# A nanobody against acyl carrier protein

The target is acyl carrier protein: MASQLDFKELQELSAEILGIDPEQVQMDKSFQRDLAADSLDLVELIAAIEDKYDVELPDEELEKMKTIADLWKFLEQKTAERLEA

The starting nanobody, our binder, is: DVQLVESGGGLVQAGGSLRVSCAASGRTSSVKTTGWFRQAPGKEREFVAAITGGLGVTYYADSVKGRFTISRDSAKNTVYLQMNSLKPEDTAVYYCAAARSRLAVMRGPVSSYDYWGQGTQVTVSS

Co-folded model of the target and the binder:
Amino acid sequence: MASQLDFKELQELSAEILGIDPEQVQMDKSFQRDLAADSLDLVELIAAIEDKYDVELPDEELEKMKTIADLWKFLEQKTAERLEA
Amino acid sequence: DVQLVESGGGLVQAGGSLRVSCAASGRTSSVKTTGWFRQAPGKEREFVAAITGGLGVTYYADSVKGRFTISRDSAKNTVYLQMNSLKPEDTAVYYCAAARSRLAVMRGPVSSYDYWGQGTQVTVSS
């Protein structure tokens, strides 16, 4: 209800950093395999995500994140924790 | 506070190899990027290589690509710089540096790094 998390905003941010069309950014897409992100693009994207959503992605979680859905789940969890606090 | 201690410097013949280490202690979870810089007498401190945690992304100065390899042992909070095919031009004090920003890996300037070690001398003779 009081959610500030909007997938369209994530799509637009990701697309801007990766240099692609926002509609290509879908839940089942892999950063490297489907969206062709190189290593530096991923560094920029992660930094931008941390800034925009005021979160810190732990190294352990980053090692496991392969898809947009993985990132979205993390953001949903962090946003929910913040609103309940 | 993060403390960085370099080790492994020394004298080596041109064409030889040397590995320098950077051991981090303190609040190491705040370190997102570790880099190596070097400074020869009369020159400015210059970027050599950097590595991020988590993603394992590396970046190298053009002058060392193919000869130097940066790596990280997260269990030991230690970053290594393996230097192969050393040249007299590589002679410098090598500094380890740590940054709280992941973006520092992208050839960030000296000001992007929050913590610095004391340096270790590497001397390459012909």
């Amino acid at each position: 209800m009081a959610s500030q998390l909007d997938f369209k905003e994530l799509q637009e941010l990701s697309a801007e950093i990766l240099g692609i069309d926002p509609e290509q950014v879908q839940m089942d897409k892999s950063f490297q395999r489907d969206l062709a992100a190189d290593s530096l693009d991923l560094v920029e994207l992660i930094a931008a995500i941390e800034d925009k959503y005021d979160v810190e992605l732990p190294d352990e979680e980053l090692e496991k994140m392969k898809t947009i859905a993985d990132l979205w789940k993390f953001l949903e969890q962090k946003t929910a924790e913040r609103l309940e606090a | 506070d993060v403390q960085l201690v370099e080790s492994g410097g020394g004298l080596v013949q041109a064409g030889g190899s040397l590995r320098v280490s950077c051991a981090a202690s303190g609040r190491t979870s705040s370190v997102k990027t570790t880099g190596w810089f070097r400074q020869a007498p009369g020159k400015e401190r210059e970027f050599v290589a950097a590595i991020t945690g988590g993603l394992g992304v590396t970046y190298y100065a053009d002058s060392v690509k193919g000869r130097f390899t940066i790596s990280r042992d997260s269990a030991k909070n230690t970053v290594y710089l393996q230097m192969n095919s050393l040249k007299p031009e590589d002679t410098a004090v090598y500094y380890c540096a740590a940054a709280r920003s992941r973006l520092a890996v992208m050839r960030g300037p000296v000001s992007s790094y929050d913590y610095w070690g004391q340096g270790t001398q590497v001397t390459v003779s012909s």

The site is a helical face where the target's hydrophobic L40, L42, V43, I46 and A47 lie among acidic E44, E50, E56, D59 and E63. The binder's CDR2 and CDR3 loops cover the hydrophobic part, while its K32, R72 and R102 form salt bridges.

All structures and binding outcomes here are computed by a model, not measured. Numbering is sequential along each chain, not by an antibody scheme. Each candidate is compared with the parent sequence, the best so far, and edits always name binder residues.

## The CDR3 and CDR2 loops

Q: L103→I alters a CDR3 leucine resting against target E44 and A47. Is the predicted effect on affinity positive, negative or null?

A: Null, so the parent stays. Isoleucine keeps only A47, and binder R102 slips off target I46. Rearranging the same hydrophobic bulk apparently offers little.

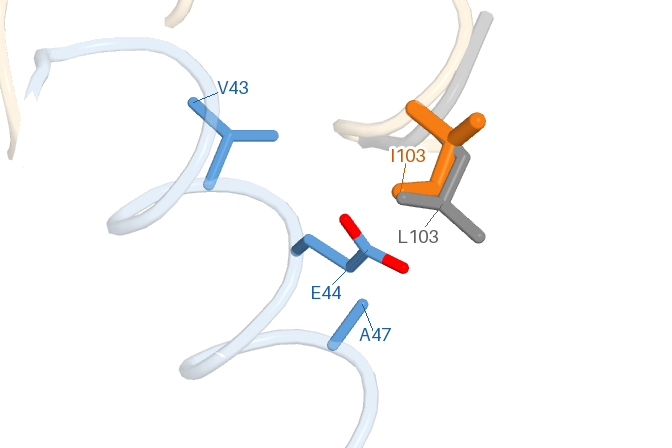
L103→I beside target V43, E44 and A47, with the old side chain gray, the new one orange and the target's residues blue. Only one of the repeated predictions is pictured each time, with dashes for its possible hydrogen bonds; the discussion ignores those that don't recur across predictions.

Q: Binder S29 in CDR1 grazes target E56; in CDR2, G54 grazes target D59 and E63, and Y59 leans on target L40. Do S29→F, G54→S and Y59→P compromise binding?

A: Yes, predicted binding is weaker, and the model cannot place the binder reliably. Proline or the loss of glycine could distort CDR2, but the edits cannot be separated.

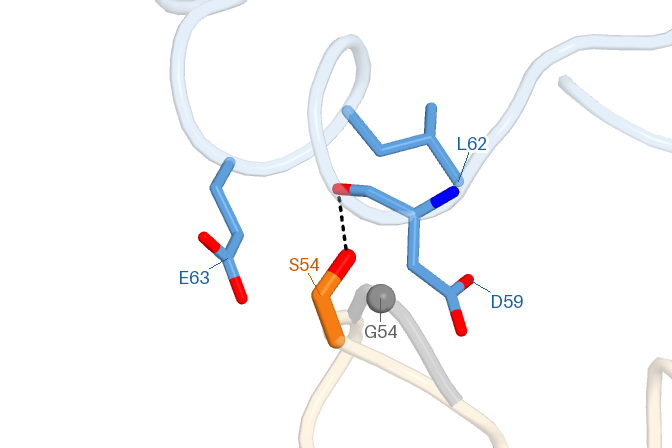
G54→S near target D59, L62 and E63.

Q: Does G54→K alone, beside those same target acids, strengthen binding?

A: No, modelled binding gets weaker, with no dependable pose. Lysine's charge looks suitable, so the loop may need glycine's small size or backbone freedom.

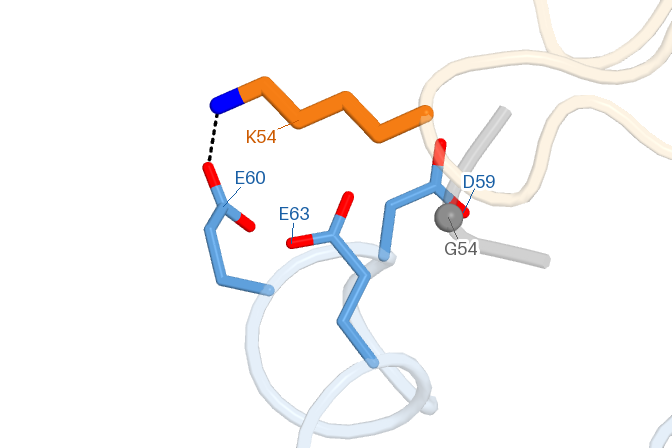
G54→K near target D59, E60 and E63.

Q: Binder T52 in CDR2 only brushes target V43. What is the binding outcome of T52→I?

A: A predicted improvement, and I52 joins the parent sequence. It still only brushes V43, though binder R102 now reaches target L62. The contacts explain little; a nonpolar residue may seat the loop better.

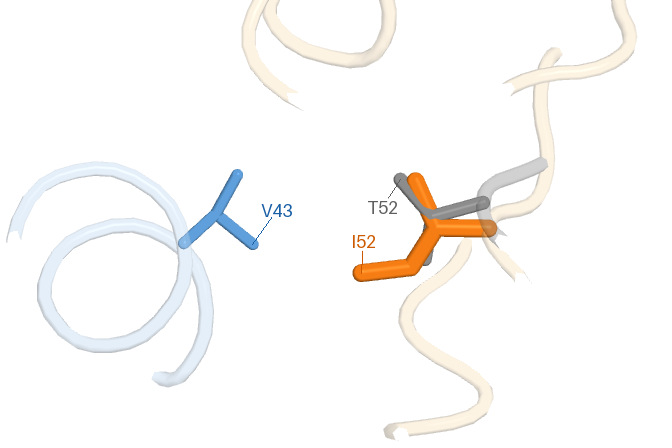
T52→I near target V43.

## The acidic rim and the hydrophobic face

Q: Binder K32 in CDR1 forms a salt bridge with target E56. Is the effect of K32→R positive, negative or null?

A: Null in the prediction, and the edit is not kept. Arginine pairs with target E50 instead, and binder L55 picks up target I46. One salt bridge seems to stand in for another.

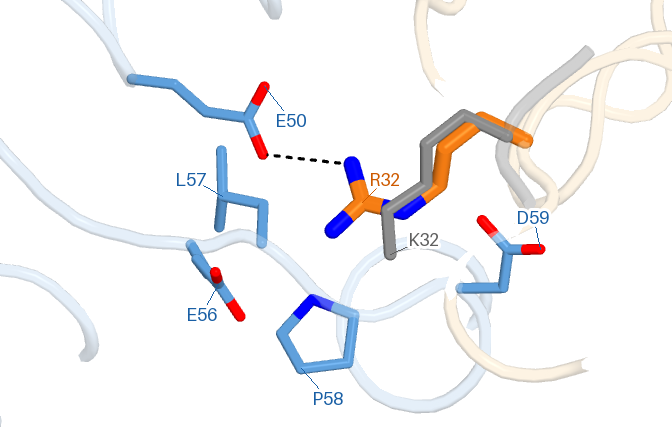
K32→R among target E50, E56 and D59.

Q: Binder L103 now rests on target A47. Does L103→Y compromise binding?

A: Yes, predicted binding falls sharply, and no convincing complex emerges. Perhaps the loops, as arranged in this parent, cannot accommodate the ring.

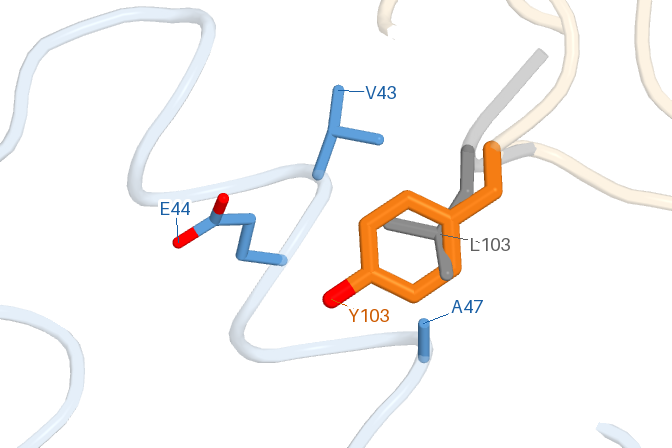
L103→Y beside target V43, E44 and A47.

Q: Binder K32 pairs with target E56, and L55 in CDR2 touches target L42 and L62. Do K32→R and L55→W strengthen binding?

A: Yes, predicted binding strengthens, and both carry forward. R32 keeps E56. W55 nestles among target F31, L42, I46 and L62 and hydrogen-bonds to the backbone of target L62 and M65, while binder R102 leaves L62. Since K32→R alone changed little, tryptophan is the likelier cause, its broad ring suiting a hydrophobic hollow.

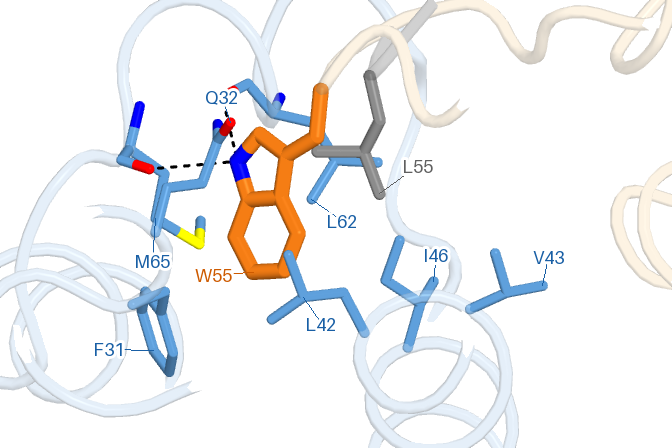
L55→W among target F31, L42, I46, L62 and M65.

Q: Binder G108 in CDR3 has no lasting contact with the target. What is the outcome of G108→P?

A: An improvement in computed binding, so P108 is kept. It makes no lasting contact either. Proline may stiffen CDR3 in a useful shape, though the contacts cannot show that.

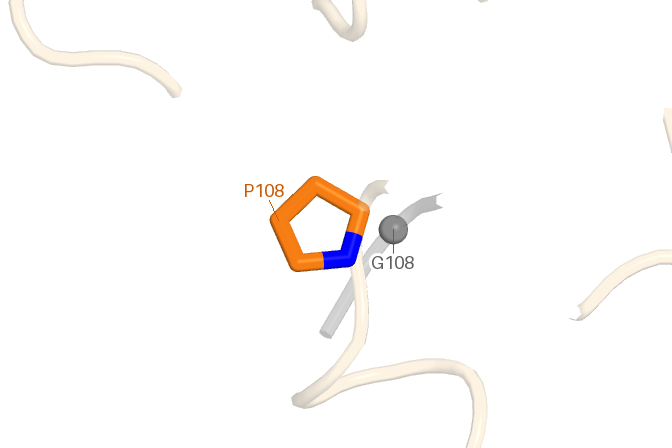
G108→P, with no target residue close enough to draw.

Q: Binder R32 now bridges target E50 and E56, and binder Y59 rests on target L40. Is the effect of R32→S with Y59→F positive, negative or null?

A: Strongly negative, by prediction. Serine hydrogen-bonds to target D59, F59 spreads over target S39, L40 and V43, and binder W55 gains target Q32. However, both salt bridges go, and binder V57 loses L40 and V43. The missing charge is a plausible cause, though not an isolated one.

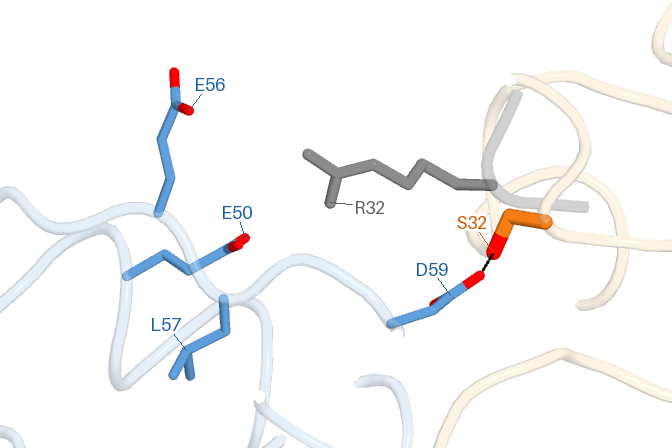
R32→S near target E50, E56 and D59.

## CDR2 and CDR3 across the helices

Q: Binder G54 skims target D59, L62 and E63, W55 fills its hollow, and M106 in CDR3 covers target L40, V43 and E44. Do G54→A, W55→L and M106→H compromise binding?

A: Yes, severely in the model, which finds no trustworthy pose. Crowding at 54, a smaller side chain at 55 and a more polar one at 106 could each contribute.

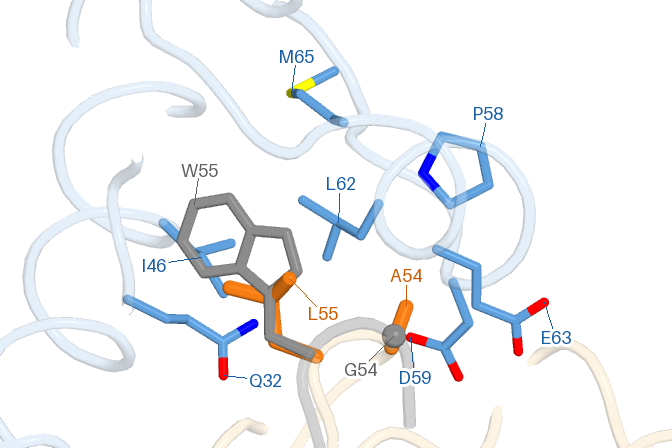
W55→L and G54→A, laid onto the parent's pose, near target I46, D59, L62 and M65.

Q: Binder G53 in CDR2 grazes target D59, binder V57 lies against target S39, L40, L42 and V43, and L103 just reaches V43. Do G53→T, V57→Y and L103→Q strengthen binding?

A: No, predicted binding gets much weaker, and the placement is uncertain. Tyrosine may be too large for valine's snug position, but any of the edits could be responsible.

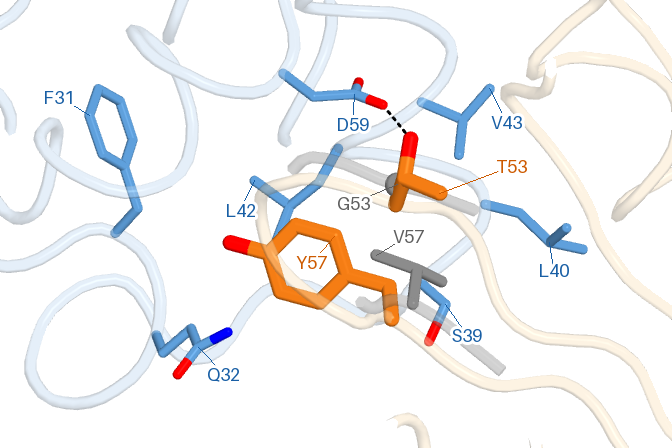
V57→Y and G53→T near target S39, L40, L42, V43 and D59.

Q: In CDR3, binder A99 and P109 have no stable target contacts, and L103 just reaches target V43. What is the outcome of A99→S, L103→Y and P109→R?

A: A predicted improvement, and all three enter the parent sequence. Y103 lies across target V43, E44 and A47 and hydrogen-bonds to E44, while S99 and R109 stay clear of the target. Binder W55 gains a backbone hydrogen bond to target Q32, and binder V105 leaves V43. The same tyrosine fared badly earlier, so its fit probably depends on the accompanying edits or those kept since.

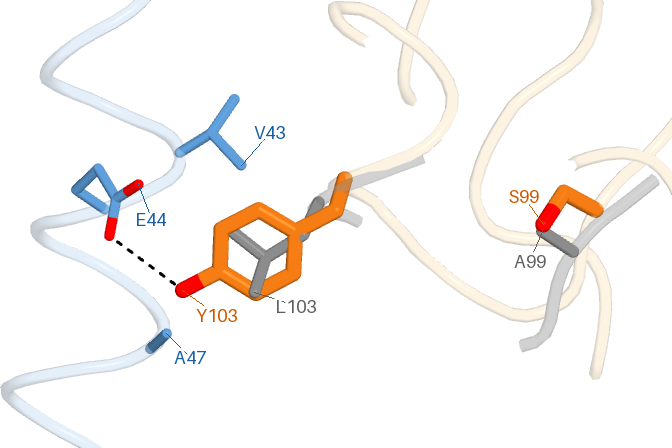
L103→Y and A99→S, shown with target V43, E44 and A47.

Q: Binder G53 and G54 skim target D59, with G54 also near target L62 and E63, and Y103 holds its new contacts. Is the effect of G53→N, G54→Y and Y103→W positive, negative or null?

A: The prediction is strongly negative, with no settled pose. Every edit adds bulk, and the earlier G54→K result makes the glycine turn a suspect.

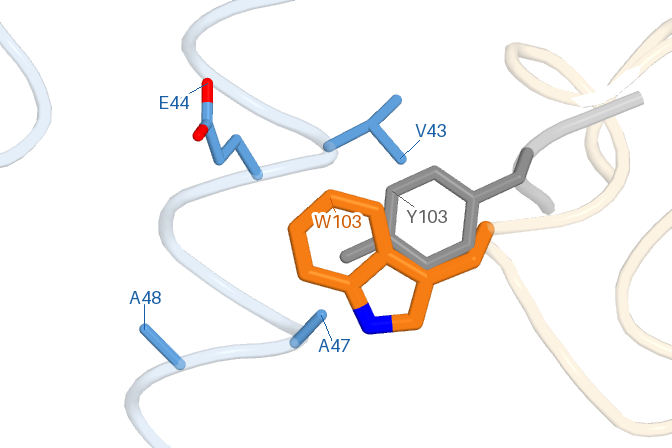
Y103→W beside target V43, E44, A47 and A48.

Q: Do G53→Y and G54→R, confined to those two glycines by target D59, compromise binding?

A: Yes, computed binding is far weaker, and the binder has no reliable placement. With CDR3 unchanged, this points to the turn itself, where shape seems to matter more than complementary charge.

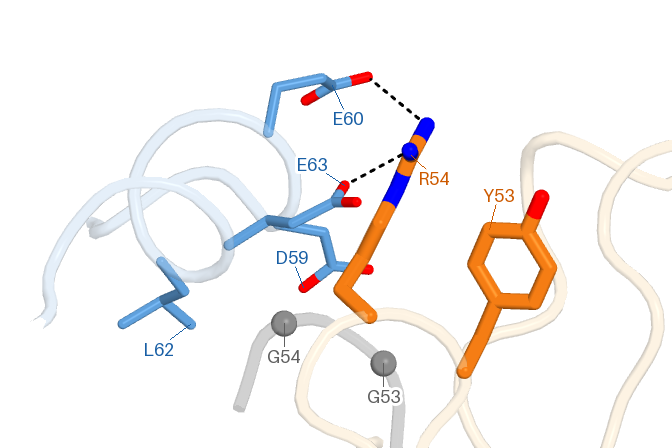
G54→R and G53→Y near target D59, E60, L62 and E63.

## The salt bridges and aromatic contacts

Q: Binder R32 pairs with target E56. In CDR3, R102 bridges target E50 and D59, touches I46 and hydrogen-bonds to the target's L57 backbone, while Y103 covers target V43, E44 and A47. Do R32→Q, R102→W and Y103→F strengthen binding?

A: No, predicted binding weakens greatly, and no credible pose remains. Removing two positive charges that face an acidic surface is the likeliest explanation.

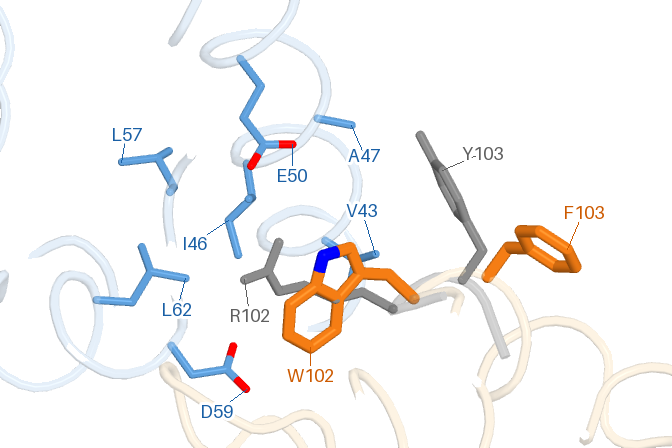
R102→W and Y103→F, laid onto the parent's pose, near target V43, I46, A47, E50 and D59.

Q: Binder G54 skims target D59, L62 and E63, binder V57 contacts target S39, L40, L42 and V43, and binder Y59 touches L40. What is the outcome of G54→V, V57→L and Y59→Q?

A: A large predicted reduction. V54 presses against D59 and L62, but binder L57 keeps only S39 and Q59 loses contact. Binder W55 gains V43 while losing target F31 and its hydrogen bonds to target Q32 and L62, suggesting that CDR2 has been pushed out of place.

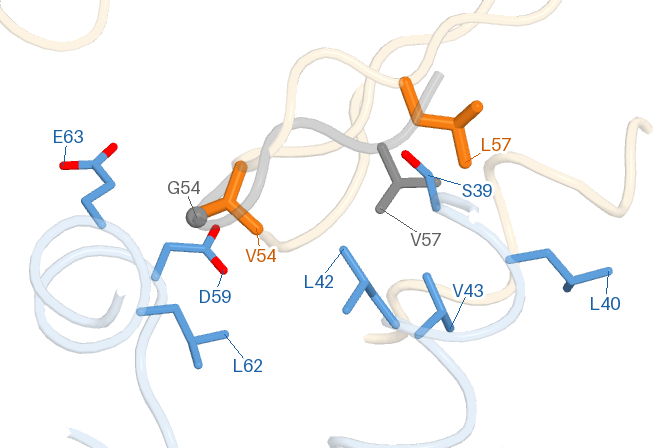
V57→L and G54→V near target S39, L40, L42, V43, D59 and L62.

Q: Binder R32 pairs with target E56, G53 grazes target D59, and W55 packs and hydrogen-bonds in its hollow. Is the effect of R32→G, G53→S and W55→F positive, negative or null?

A: Markedly negative in the model, with no firm pose. A charge, a flexible glycine and tryptophan's ring NH all go at once, so the cause is unresolved.

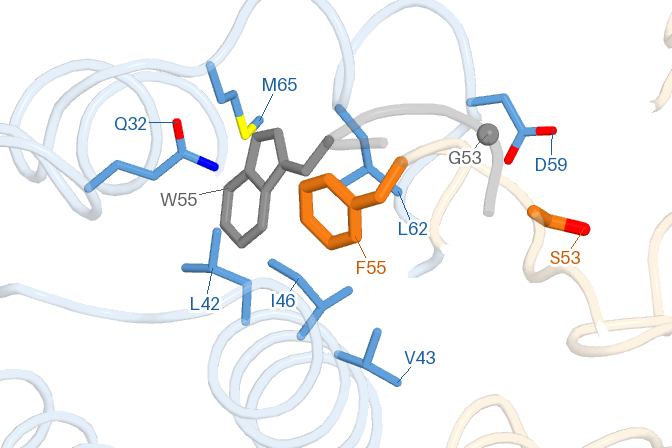
W55→F and G53→S near target L42, I46, D59, L62 and M65.

Q: Binder W55 touches target F31, L42, I46, L62 and M65, with hydrogen bonds to target Q32, L62 and M65. Does W55→L alone compromise binding?

A: Yes, predicted binding drops steeply. Leucine keeps only L42, binder V57 loses target L40 and L42, and binder Y103 loses target V43. This isolates tryptophan's importance: it appears both to fill the hollow and to seat the other contacts.

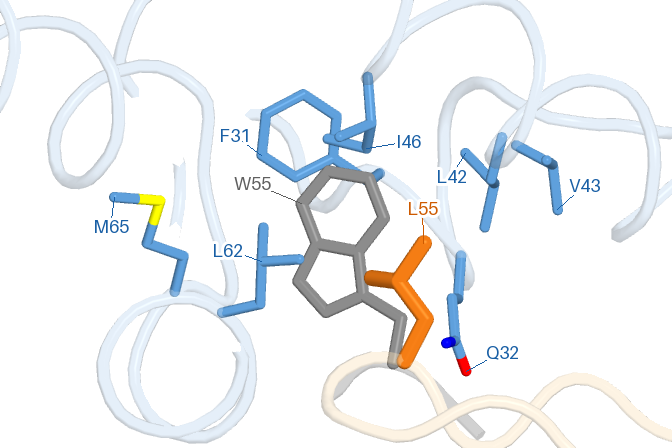
W55→L among target F31, L42, I46, L62 and M65.

Q: Binder Y103 covers target V43, E44 and A47 and hydrogen-bonds to E44. Does Y103→F alone strengthen binding?

A: No, predicted binding stays about the same, and the parent stands. Phenylalanine keeps the packing but loses the hydrogen bond, and binder M106 leaves E44. The ring seems to matter more than its hydroxyl, which also shifts suspicion in the R32→Q, R102→W, Y103→F candidate toward the lost arginines.

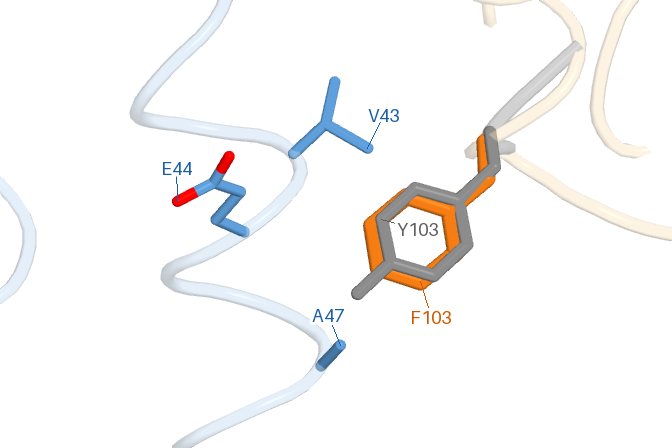
Y103→F beside target V43, E44 and A47.

## The whole interface

The best design carries K32→R, T52→I, L55→W, A99→S, L103→Y, G108→P and P109→R. It is predicted to bind far better than the start, with a confidently modelled interface.

Its sequence is: DVQLVESGGGLVQAGGSLRVSCAASGRTSSVRTTGWFRQAPGKEREFVAAIIGGWGVTYYADSVKGRFTISRDSAKNTVYLQMNSLKPEDTAVYYCAASRSRYAVMRPRVSSYDYWGQGTQVTVSS

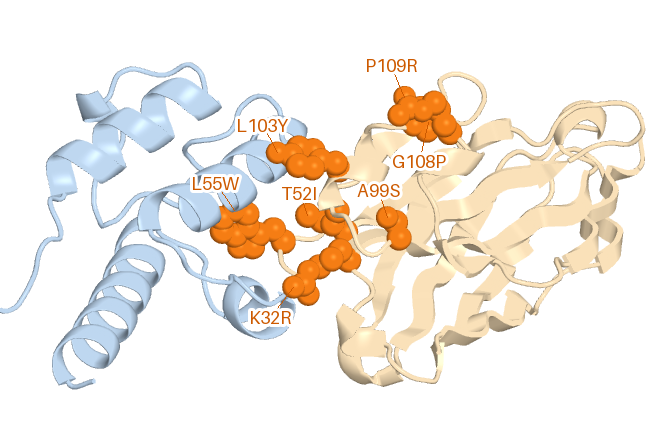
The final complex, with the target pale blue, the binder pale orange and side chains that differ from the start as orange spheres.

The predictions favor hydrophobic packing bordered by positive charge. Most clearly, they favor tryptophan at binder position 55, in the hollow formed by target F31, L42, I46, L62 and M65. Binder V57, Y59 and M106 cover the patch around target L40 and V43. Tyrosine or phenylalanine suits binder position 103, over target V43, E44 and A47, though only in a suitable background.

Around the rim, binder R32 pairs with target E56, R102 with target E50 and D59, and framework R72 with target E63, which binder S74 also hydrogen-bonds. Binder I52 and P108 seem to help indirectly.

The predictions argue against shrinking binder W55 or replacing G54, even with a complementary charge. Replacing binder G53, enlarging V57 and removing the charge at 32 or 102 also look unfavorable, although those edits appear only in combination with others.